Student: How does a nanobody grip a surface where positive and negative side chains sit close together among hydrophobic ones? The target is large ribosomal subunit protein bL17 from Chloroflexota.

Target sequence: MRHRVAGKKLNRSSGHRRALFRNLVSAVIYHERIETTEAKARAVRRHVEKLITLAKRGLAAEKEDPARGVHARRLAAARLNRWVTEPDGTRVDLVRKLFDEIAPRYMDRPGGYTRIIKLGPRKGDAAPMAILELVEE

Starting nanobody: QVQLQESGGGLVQPGGSLRLSCAASGSISSFFLVGWYRQAPGKQRELVAAITSSDNIYYADSVKGRFTISRDNAKNTVYLQMNSLKPEDTAVYYCTALPYKTPRDYWGQGTQVTVSS

The predicted pose of the binder on its target:
């Protein structure tokens, strides 16, 4: 008998799920807003907000000890695609963007760095779609 | 900075039509989303129609089949054709443009649409 919901498939989906979240989280860091399914937007939002918190804490801690800033950047790099190549060939370092551009916007905000805007069903498969985006500050 | 100016609102009988226009002071072809929101008195602002950068078009269920969003990138203008208008369509309609990479949304001043006998 084939166990389609058995633990082996759940374990493999955990590794596949981490790769999915890495790509979607990286897209949010790069684009600052994405169009995706409502389910994926909710699942990815937690990871994006944890990354921003990690970067904020690293930025604060490195003022006292530079090694703590390096450590925070290494932890963030484990959760992101490091580089995005733009159409003109320019490479964007997403860890540097997270720490140098994004997290500084939110130093005085305790949380809630993202929001979800429901779009409704797309044509074709009628999947419920949403925007996941960084909030203005 | 991009400025958005709506026009075409007004008073119309139930079953009537209006065409809203939104003129942008800059290019709209590169925005993540251009679209229309509305807000009736005492209610939260709701998405009416949108065109995303993936060329997907979205409509609220309440307007699907009656409203058509379009854009003219050469004129930097977004349109909302509203047919078969109902009293529940009464609201202030806002043009919206959401850029990439800067989570600053651009909103027009709004145009009143009133559907009443």
């Amino acid at each position: 008998m084939r166990h389609r919901v058995a633990g082996k498939k759940l374990n493999r989906s955990s590794g596949h799920r981490r790769a999915l979240f890495r790509n979607l989280v990286s897209a949010v860091i790069y684009h600052e807003r994405i169009e995706t399914t409502e389910a994926k937007a909710r699942a990815v939002r937690r990871h994006v907000e944890k990354l921003i918190t990690l970067a904020k804490r690293g930025l604060a801690a490195e003022k006292e000890d530079p090694a703590r800033g390096v450590h925070a950047r290494r932890l963030a790099a484990a959760r992101l695609n490091r580089w995005v190549t733009e159409p003109d060939g320019t490479r964007v370092d997403l860890v540097r963007k997270l720490f140098d551009e994004i997290a500084p916007r939110y130093m005085d905000r305790p949380g809630g760095y993202t929001r979800i805007i429901k779009l409704g069903p797309r044509k074709g498969d009628a999947a419920p779609m949403a925007i996941l985006e960084l909030v203005e500050e | 900075q991009v400025q958005l100016q709506e026009s075409g609102g007004g008073l119309v009988q139930p079953g009537g039509s209006l065409r809203l226009s939104c003129a942008a002071s800059g290019s709209i072809s590169s925005f993540f989303l251009v679209g229309w929101y509305r807000q009736a008195p005492g209610k939260q602002r709701e998405l009416v129609a949108a065109i995303t950068s993936s060329d997907n078009i979205y409509y609220a269920d309440s307007v699907k089949g009656r409203f058509t969003i379009s854009r003219d990138n050469a004129k930097n203008t977004v349109y909302l054709q509203m047919n078969s208008l109902k009293p529940e369509d009464t609201a202030v309609y806002y043009c919206t443009a959401l850029p990439y990479k800067t989570p600053r949304d651009y909103w027009g001043q709004g145009t009143q649409v009133t559907v009443s006998s």

Tutor: It has to accommodate both charges while covering the greasy parts. The target's strands present Arg33, Glu35 and Glu133 along with Leu119 and Ile131. Numbering runs sequentially along each chain, without an antibody scheme. Every structure and outcome here is computed, with no experiment behind it.

Student: What's the likely effect of Pro99Thr in the binder's CDR3?

Tutor: Likely a loss in binding. Pro99 hydrogen-bonds through its backbone to target Arg33, and the threonine variant has no reliable pose. Proline's ring may hold the loop in a useful shape. The starting sequence remains the working design.

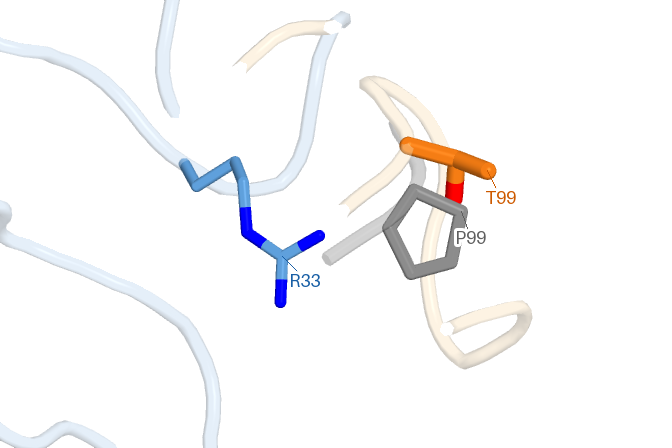
Pro99Thr beside target Arg33, with the old side chain gray, the new one orange and target residues blue. Throughout, dashed lines are the polar contacts of just the one model drawn; only those that persist from model to model count as bonds in the text.

Student: Tell me whether Lys101Asn, also in CDR3, affects binding.

Tutor: It seems to: predicted binding weakens sharply. Lys101 lies against target Tyr30 and forms a salt bridge with target Glu86. Asparagine is shorter and neutral, so it probably cannot do both jobs, and the variant cannot be placed with confidence. Lysine stays.

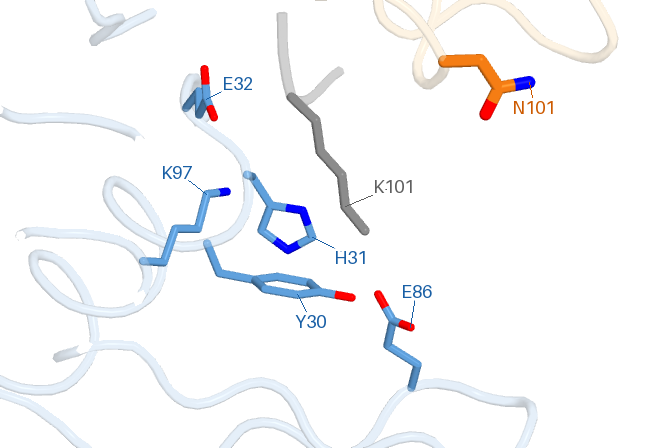
Lys101Asn laid onto the earlier pose, near target Tyr30, His31 and Glu86.

Student: Is binding preserved, improved or reduced following Leu98Asp in CDR3?

Tutor: Predicted to improve, so this becomes the working design. Leucine only rests against target Arg33, whereas aspartate forms a salt bridge with it, a plausible source of the gain. The pose also shifts. Binder Thr52 and Asn56 reach target Leu119, while binder Tyr58 trades target Glu35 and Leu119 for Ile117.

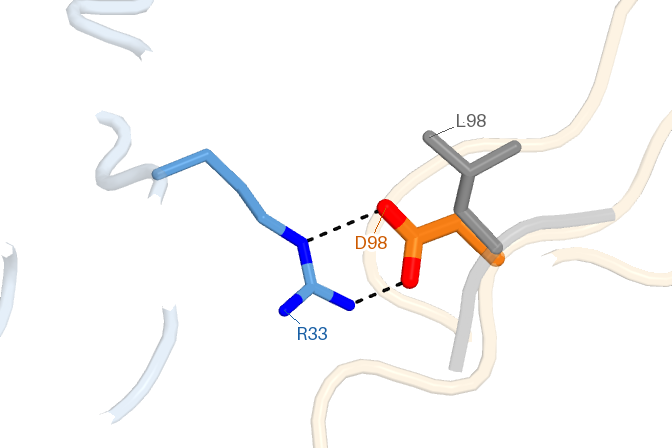
Leu98Asp beside target Arg33, with the old binder laid onto the new pose.

Student: What should we expect from Leu33Tyr + Tyr58Ser?

Tutor: Likely a large loss, with no dependable pose, so neither is kept. Binder Leu33 in CDR1 only grazes target Ile131, and Tyr58 in CDR2 sits on target Ile117. Tyrosine may crowd the first spot, and serine removes an aromatic surface from the second. This step cannot separate the two.

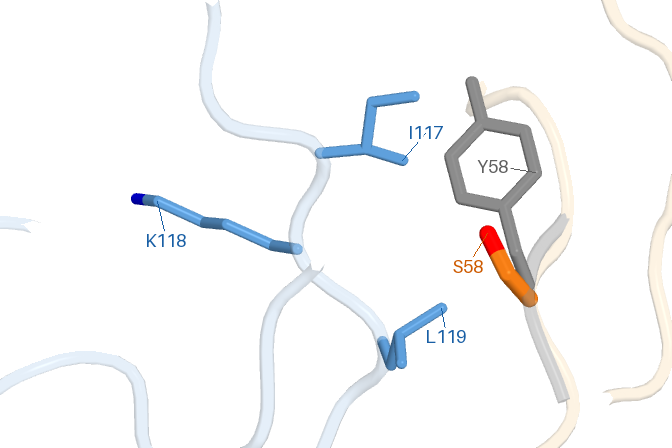
Tyr58Ser laid onto the earlier pose, near target Ile117, Lys118 and Leu119.

Student: Does Asp98Arg affect how the binder holds the target?

Tutor: It seems to: predicted binding improves greatly, and the working design takes arginine. The bridge to target Arg33 gives way to one with target Glu133. The new side chain also packs against Arg33, despite the positive charge there and on nearby target Arg115. The pose shifts, returning binder Tyr58 to target Glu35 and Leu119 and undoing the contacts gained with aspartate. Either charge can evidently find a partner here, but a long cation may do better because it pairs and packs at once.

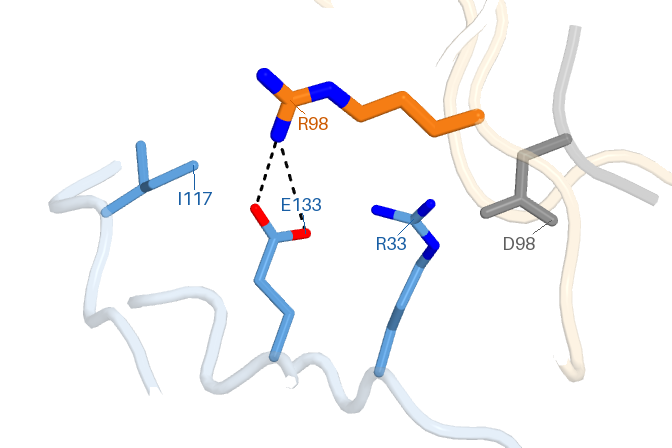
Asp98Arg among target Arg33, Ile117 and Glu133.

Student: Is binding preserved, improved or reduced after Arg104Lys in CDR3?

Tutor: Preserved, by prediction. Lysine keeps the backbone hydrogen bond to target Arg33 but loses arginine's packing on target Glu136, which suggests that this packing matters little. The working design keeps arginine.

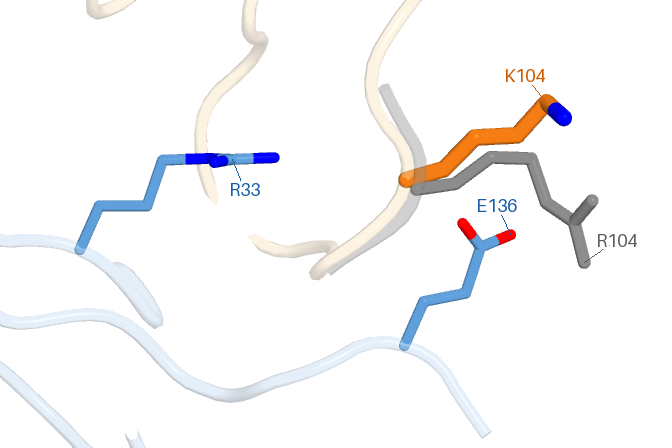
Arg104Lys near target Arg33 and Glu136.

Student: What's the likely effect of Asp105Gln, next along the loop?

Tutor: Likely no real change, so aspartate stays. It forms salt bridges with target Arg33 and Arg115 but sits near the like charge of target Glu133. Glutamine gives up both the attraction and the repulsion, and makes a backbone hydrogen bond with target Glu136. These changes may roughly cancel.

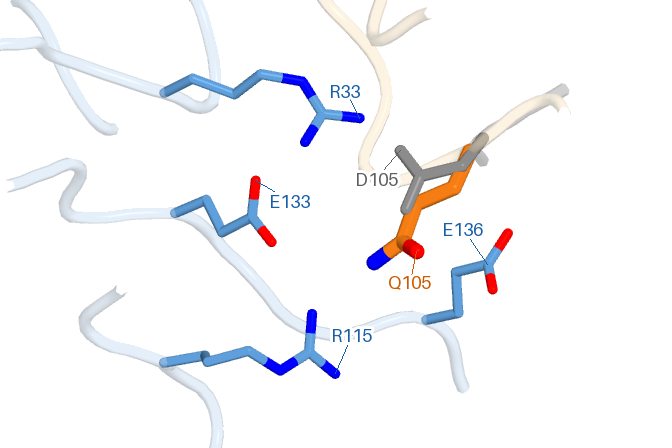
Asp105Gln among target Arg33, Arg115, Glu133 and Glu136.

Student: Tell me whether Phe32Leu + Arg98Lys affects binding.

Tutor: It seems to: predicted binding improves, and both swaps enter the working design. In CDR1, leucine keeps phenylalanine's contacts with target Arg33, Ile34 and Ile131, dropping the one with Glu35. Lys98 still packs on Arg33 and bridges to Glu133, but is no longer close to target Arg115. Binder Leu33 now settles on Ile131, and Tyr58 adds target Gly120 and Pro121. A closer fit or less repulsion could explain the gain, and neither swap can take the credit alone.

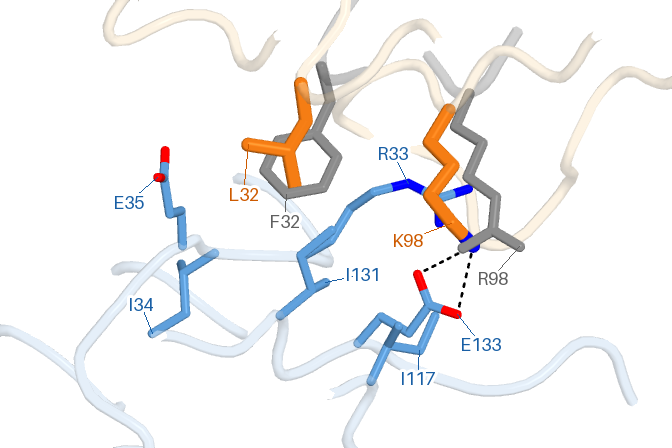
Phe32Leu + Arg98Lys with target Arg33, Ile34, Glu35, Ile131 and Glu133.

Student: Does Pro99Glu leave binding preserved, improved or reduced?

Tutor: Reduced, in the prediction, so proline stays. The backbone hydrogen bond to target Arg33 survives, and binder Lys98 even gains contact with target Ile131, so the contacts don't explain the loss. Since threonine also does worse, proline's rigidity is a reasonable guess at what is missing.

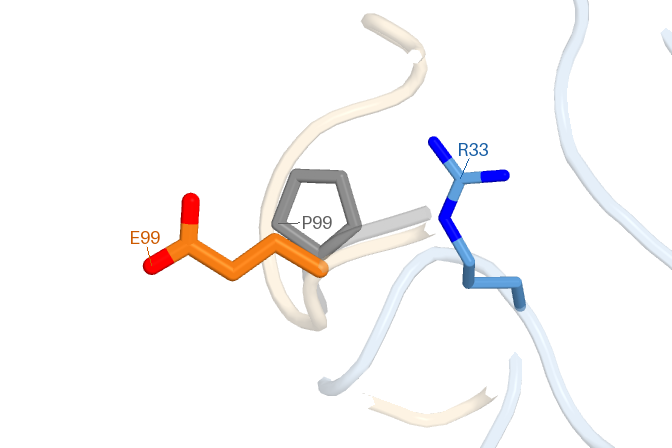
Pro99Glu beside target Arg33.

Student: What is Lys101Ile likely to do?

Tutor: Likely a large loss, and it is set aside. In the working design, Lys101 packs on and hydrogen-bonds to target Tyr30, pairs backbone to backbone with target His31, and bridges to target Glu86. Isoleucine offers a greasy surface without the charged tip, and no trustworthy pose emerges. As with asparagine, the missing reach and charge are the likely cause.

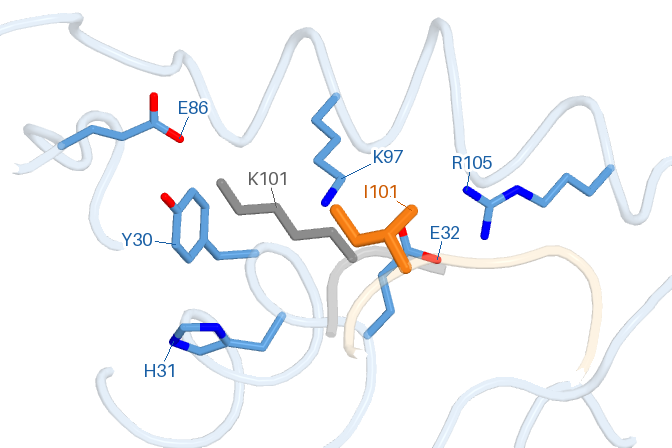
Lys101Ile laid onto the earlier pose, near target Tyr30, His31 and Glu86.

Student: Tell me whether Leu32Glu in CDR1 changes binding.

Tutor: It seems to: predicted binding falls steeply, and the pose becomes uncertain. Leucine covers target Arg33, Ile34 and Ile131, as phenylalanine does in the starting design. Glutamate might pair with that arginine, but it would put a charge against hydrophobic surface and near target Glu35, which probably costs more. Leucine stays.

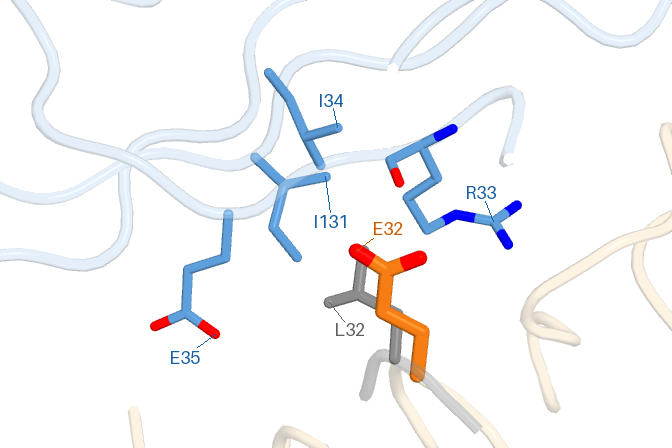
Leu32Glu with target Arg33, Ile34, Glu35 and Ile131.

Student: Is binding preserved, improved or reduced following Leu33Pro + Asp105Leu?

Tutor: Predicted to be greatly reduced, with no credible pose, so both are dropped. Binder Leu33 packs on target Ile131, and Asp105 bridges to target Arg33 while lying near Glu133. Proline could distort CDR1, and leucine puts a nonpolar group among charges. The earlier tolerance of glutamine suggests that losing the bridge is not the whole story, but either swap could be responsible.

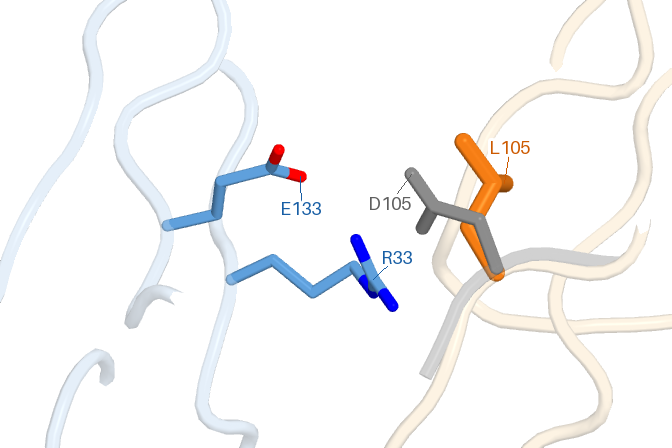
Asp105Leu laid onto the earlier pose, near target Arg33 and Glu133.

Student: What's the likely effect of Arg104Lys on the present working design?

Tutor: Likely no real change, as before. This time lysine retains both the backbone hydrogen bond to target Arg33 and the packing on target Glu136. The two long cations look interchangeable, and arginine stays.

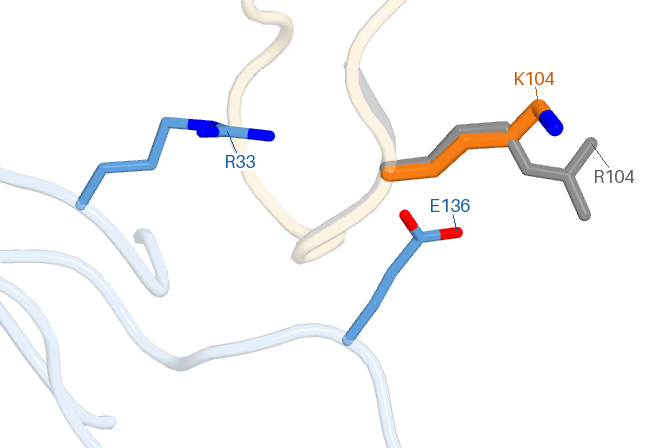
Arg104Lys beside target Arg33 and Glu136.

Student: Does Lys101Glu + Arg104Leu affect binding?

Tutor: It seems to: predicted binding weakens drastically, and neither is carried forward. The binder adopts a different pose, where Glu101 pairs with target Arg82 in place of lysine's contacts with Tyr30, His31 and Glu86. Leu104 has no stable contact, having lost target Arg33 and Glu136. Repulsion from Glu86 would fit the other results at position 101, though the swap at 104 may contribute.

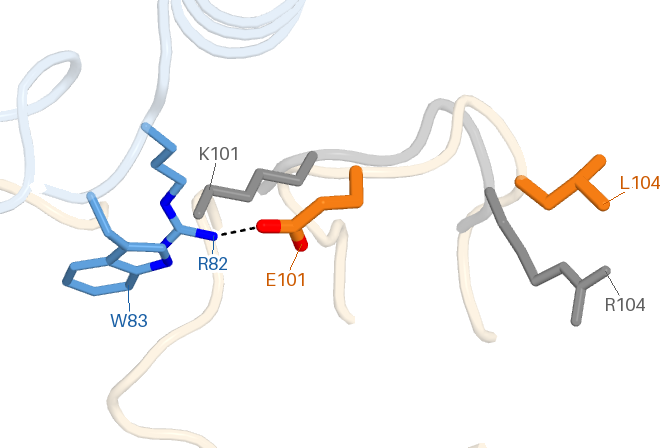
Lys101Glu + Arg104Leu with target Arg82 and Trp83, the old binder laid onto the new pose.

Student: Is binding preserved, improved or reduced with Arg104Pro?

Tutor: Strongly reduced, by prediction, so arginine stays. Proline loses the backbone hydrogen bond to target Arg33 and only brushes target Glu136. Binder Thr102 and Pro103 lose their backbone bonds to Arg33 too, and Pro103 leaves target Leu134. A new hydrogen bond from Thr102 to target Glu32 doesn't make up for this. Unlike arginine and lysine, proline has no backbone NH and restricts the chain, which probably disrupts this whole stretch.

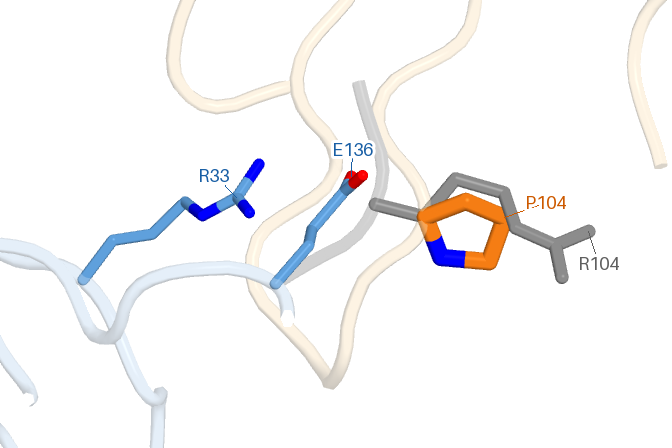
Arg104Pro near target Arg33 and Glu136.

Student: What's the likely effect of Thr52Leu + Ser54Lys in CDR2?

Tutor: Likely a large loss, without a well-defined pose, so neither is kept. Both original residues hydrogen-bond to target Glu35, and Thr52 also packs against it. Leucine cannot make a side-chain hydrogen bond, and lysine, despite its complementary charge, may be too long for serine's place. Their separate effects are unknown.

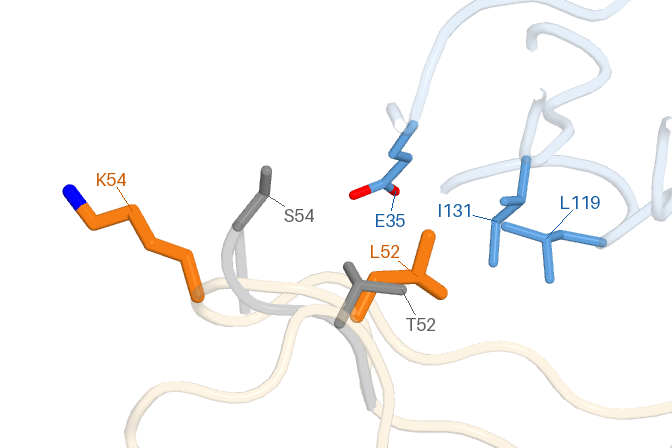
Thr52Leu + Ser54Lys laid onto the earlier pose, near target Glu35, Leu119 and Ile131.

Student: Which design comes out best overall?

Tutor: The one carrying Phe32Leu + Leu98Lys relative to the start. It is predicted to bind far better, with a confidently modelled interface.

Final sequence: QVQLQESGGGLVQPGGSLRLSCAASGSISSFLLVGWYRQAPGKQRELVAAITSSDNIYYADSVKGRFTISRDNAKNTVYLQMNSLKPEDTAVYYCTAKPYKTPRDYWGQGTQVTVSS

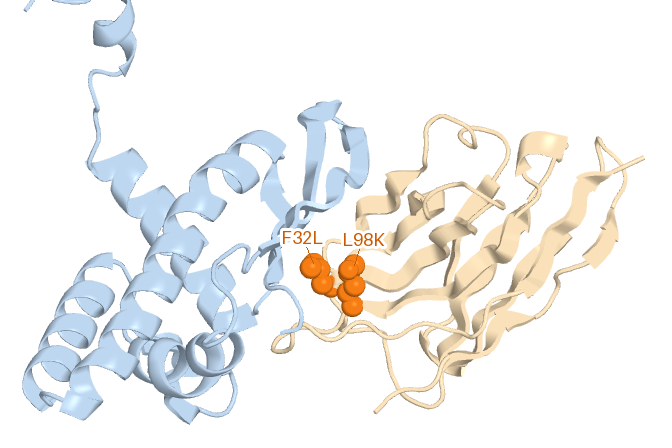
The whole final complex, with the target pale blue, the binder pale orange and the side chains that differ from the start as orange spheres.

Student: So what does this target want from a binder?

Tutor: The predictions favor a long cation at binder position 98, lying along target Arg33 and pairing with Glu133, and lysine at 101, reaching target Tyr30 and Glu86. They favor proline at 99 and arginine or lysine at 104, in a CDR3 whose backbone hydrogen-bonds repeatedly to target Arg33. Position 105 accepts aspartate or glutamine.

In CDR1, they favor a hydrophobic residue at 32, with Leu33 joining it on target Ile131. In CDR2, the best model surrounds target Glu35 with hydrogen bonds from Thr52, Ser54, Asn56 and Tyr58, whose ring also covers target Leu119 through Arg122. The support for keeping positions 33, 52, 54 and 58 is less direct, because they change only in paired swaps.

The predictions argue against an acid at 32, replacing Pro99, removing the positive charge at 101 and putting proline at 104.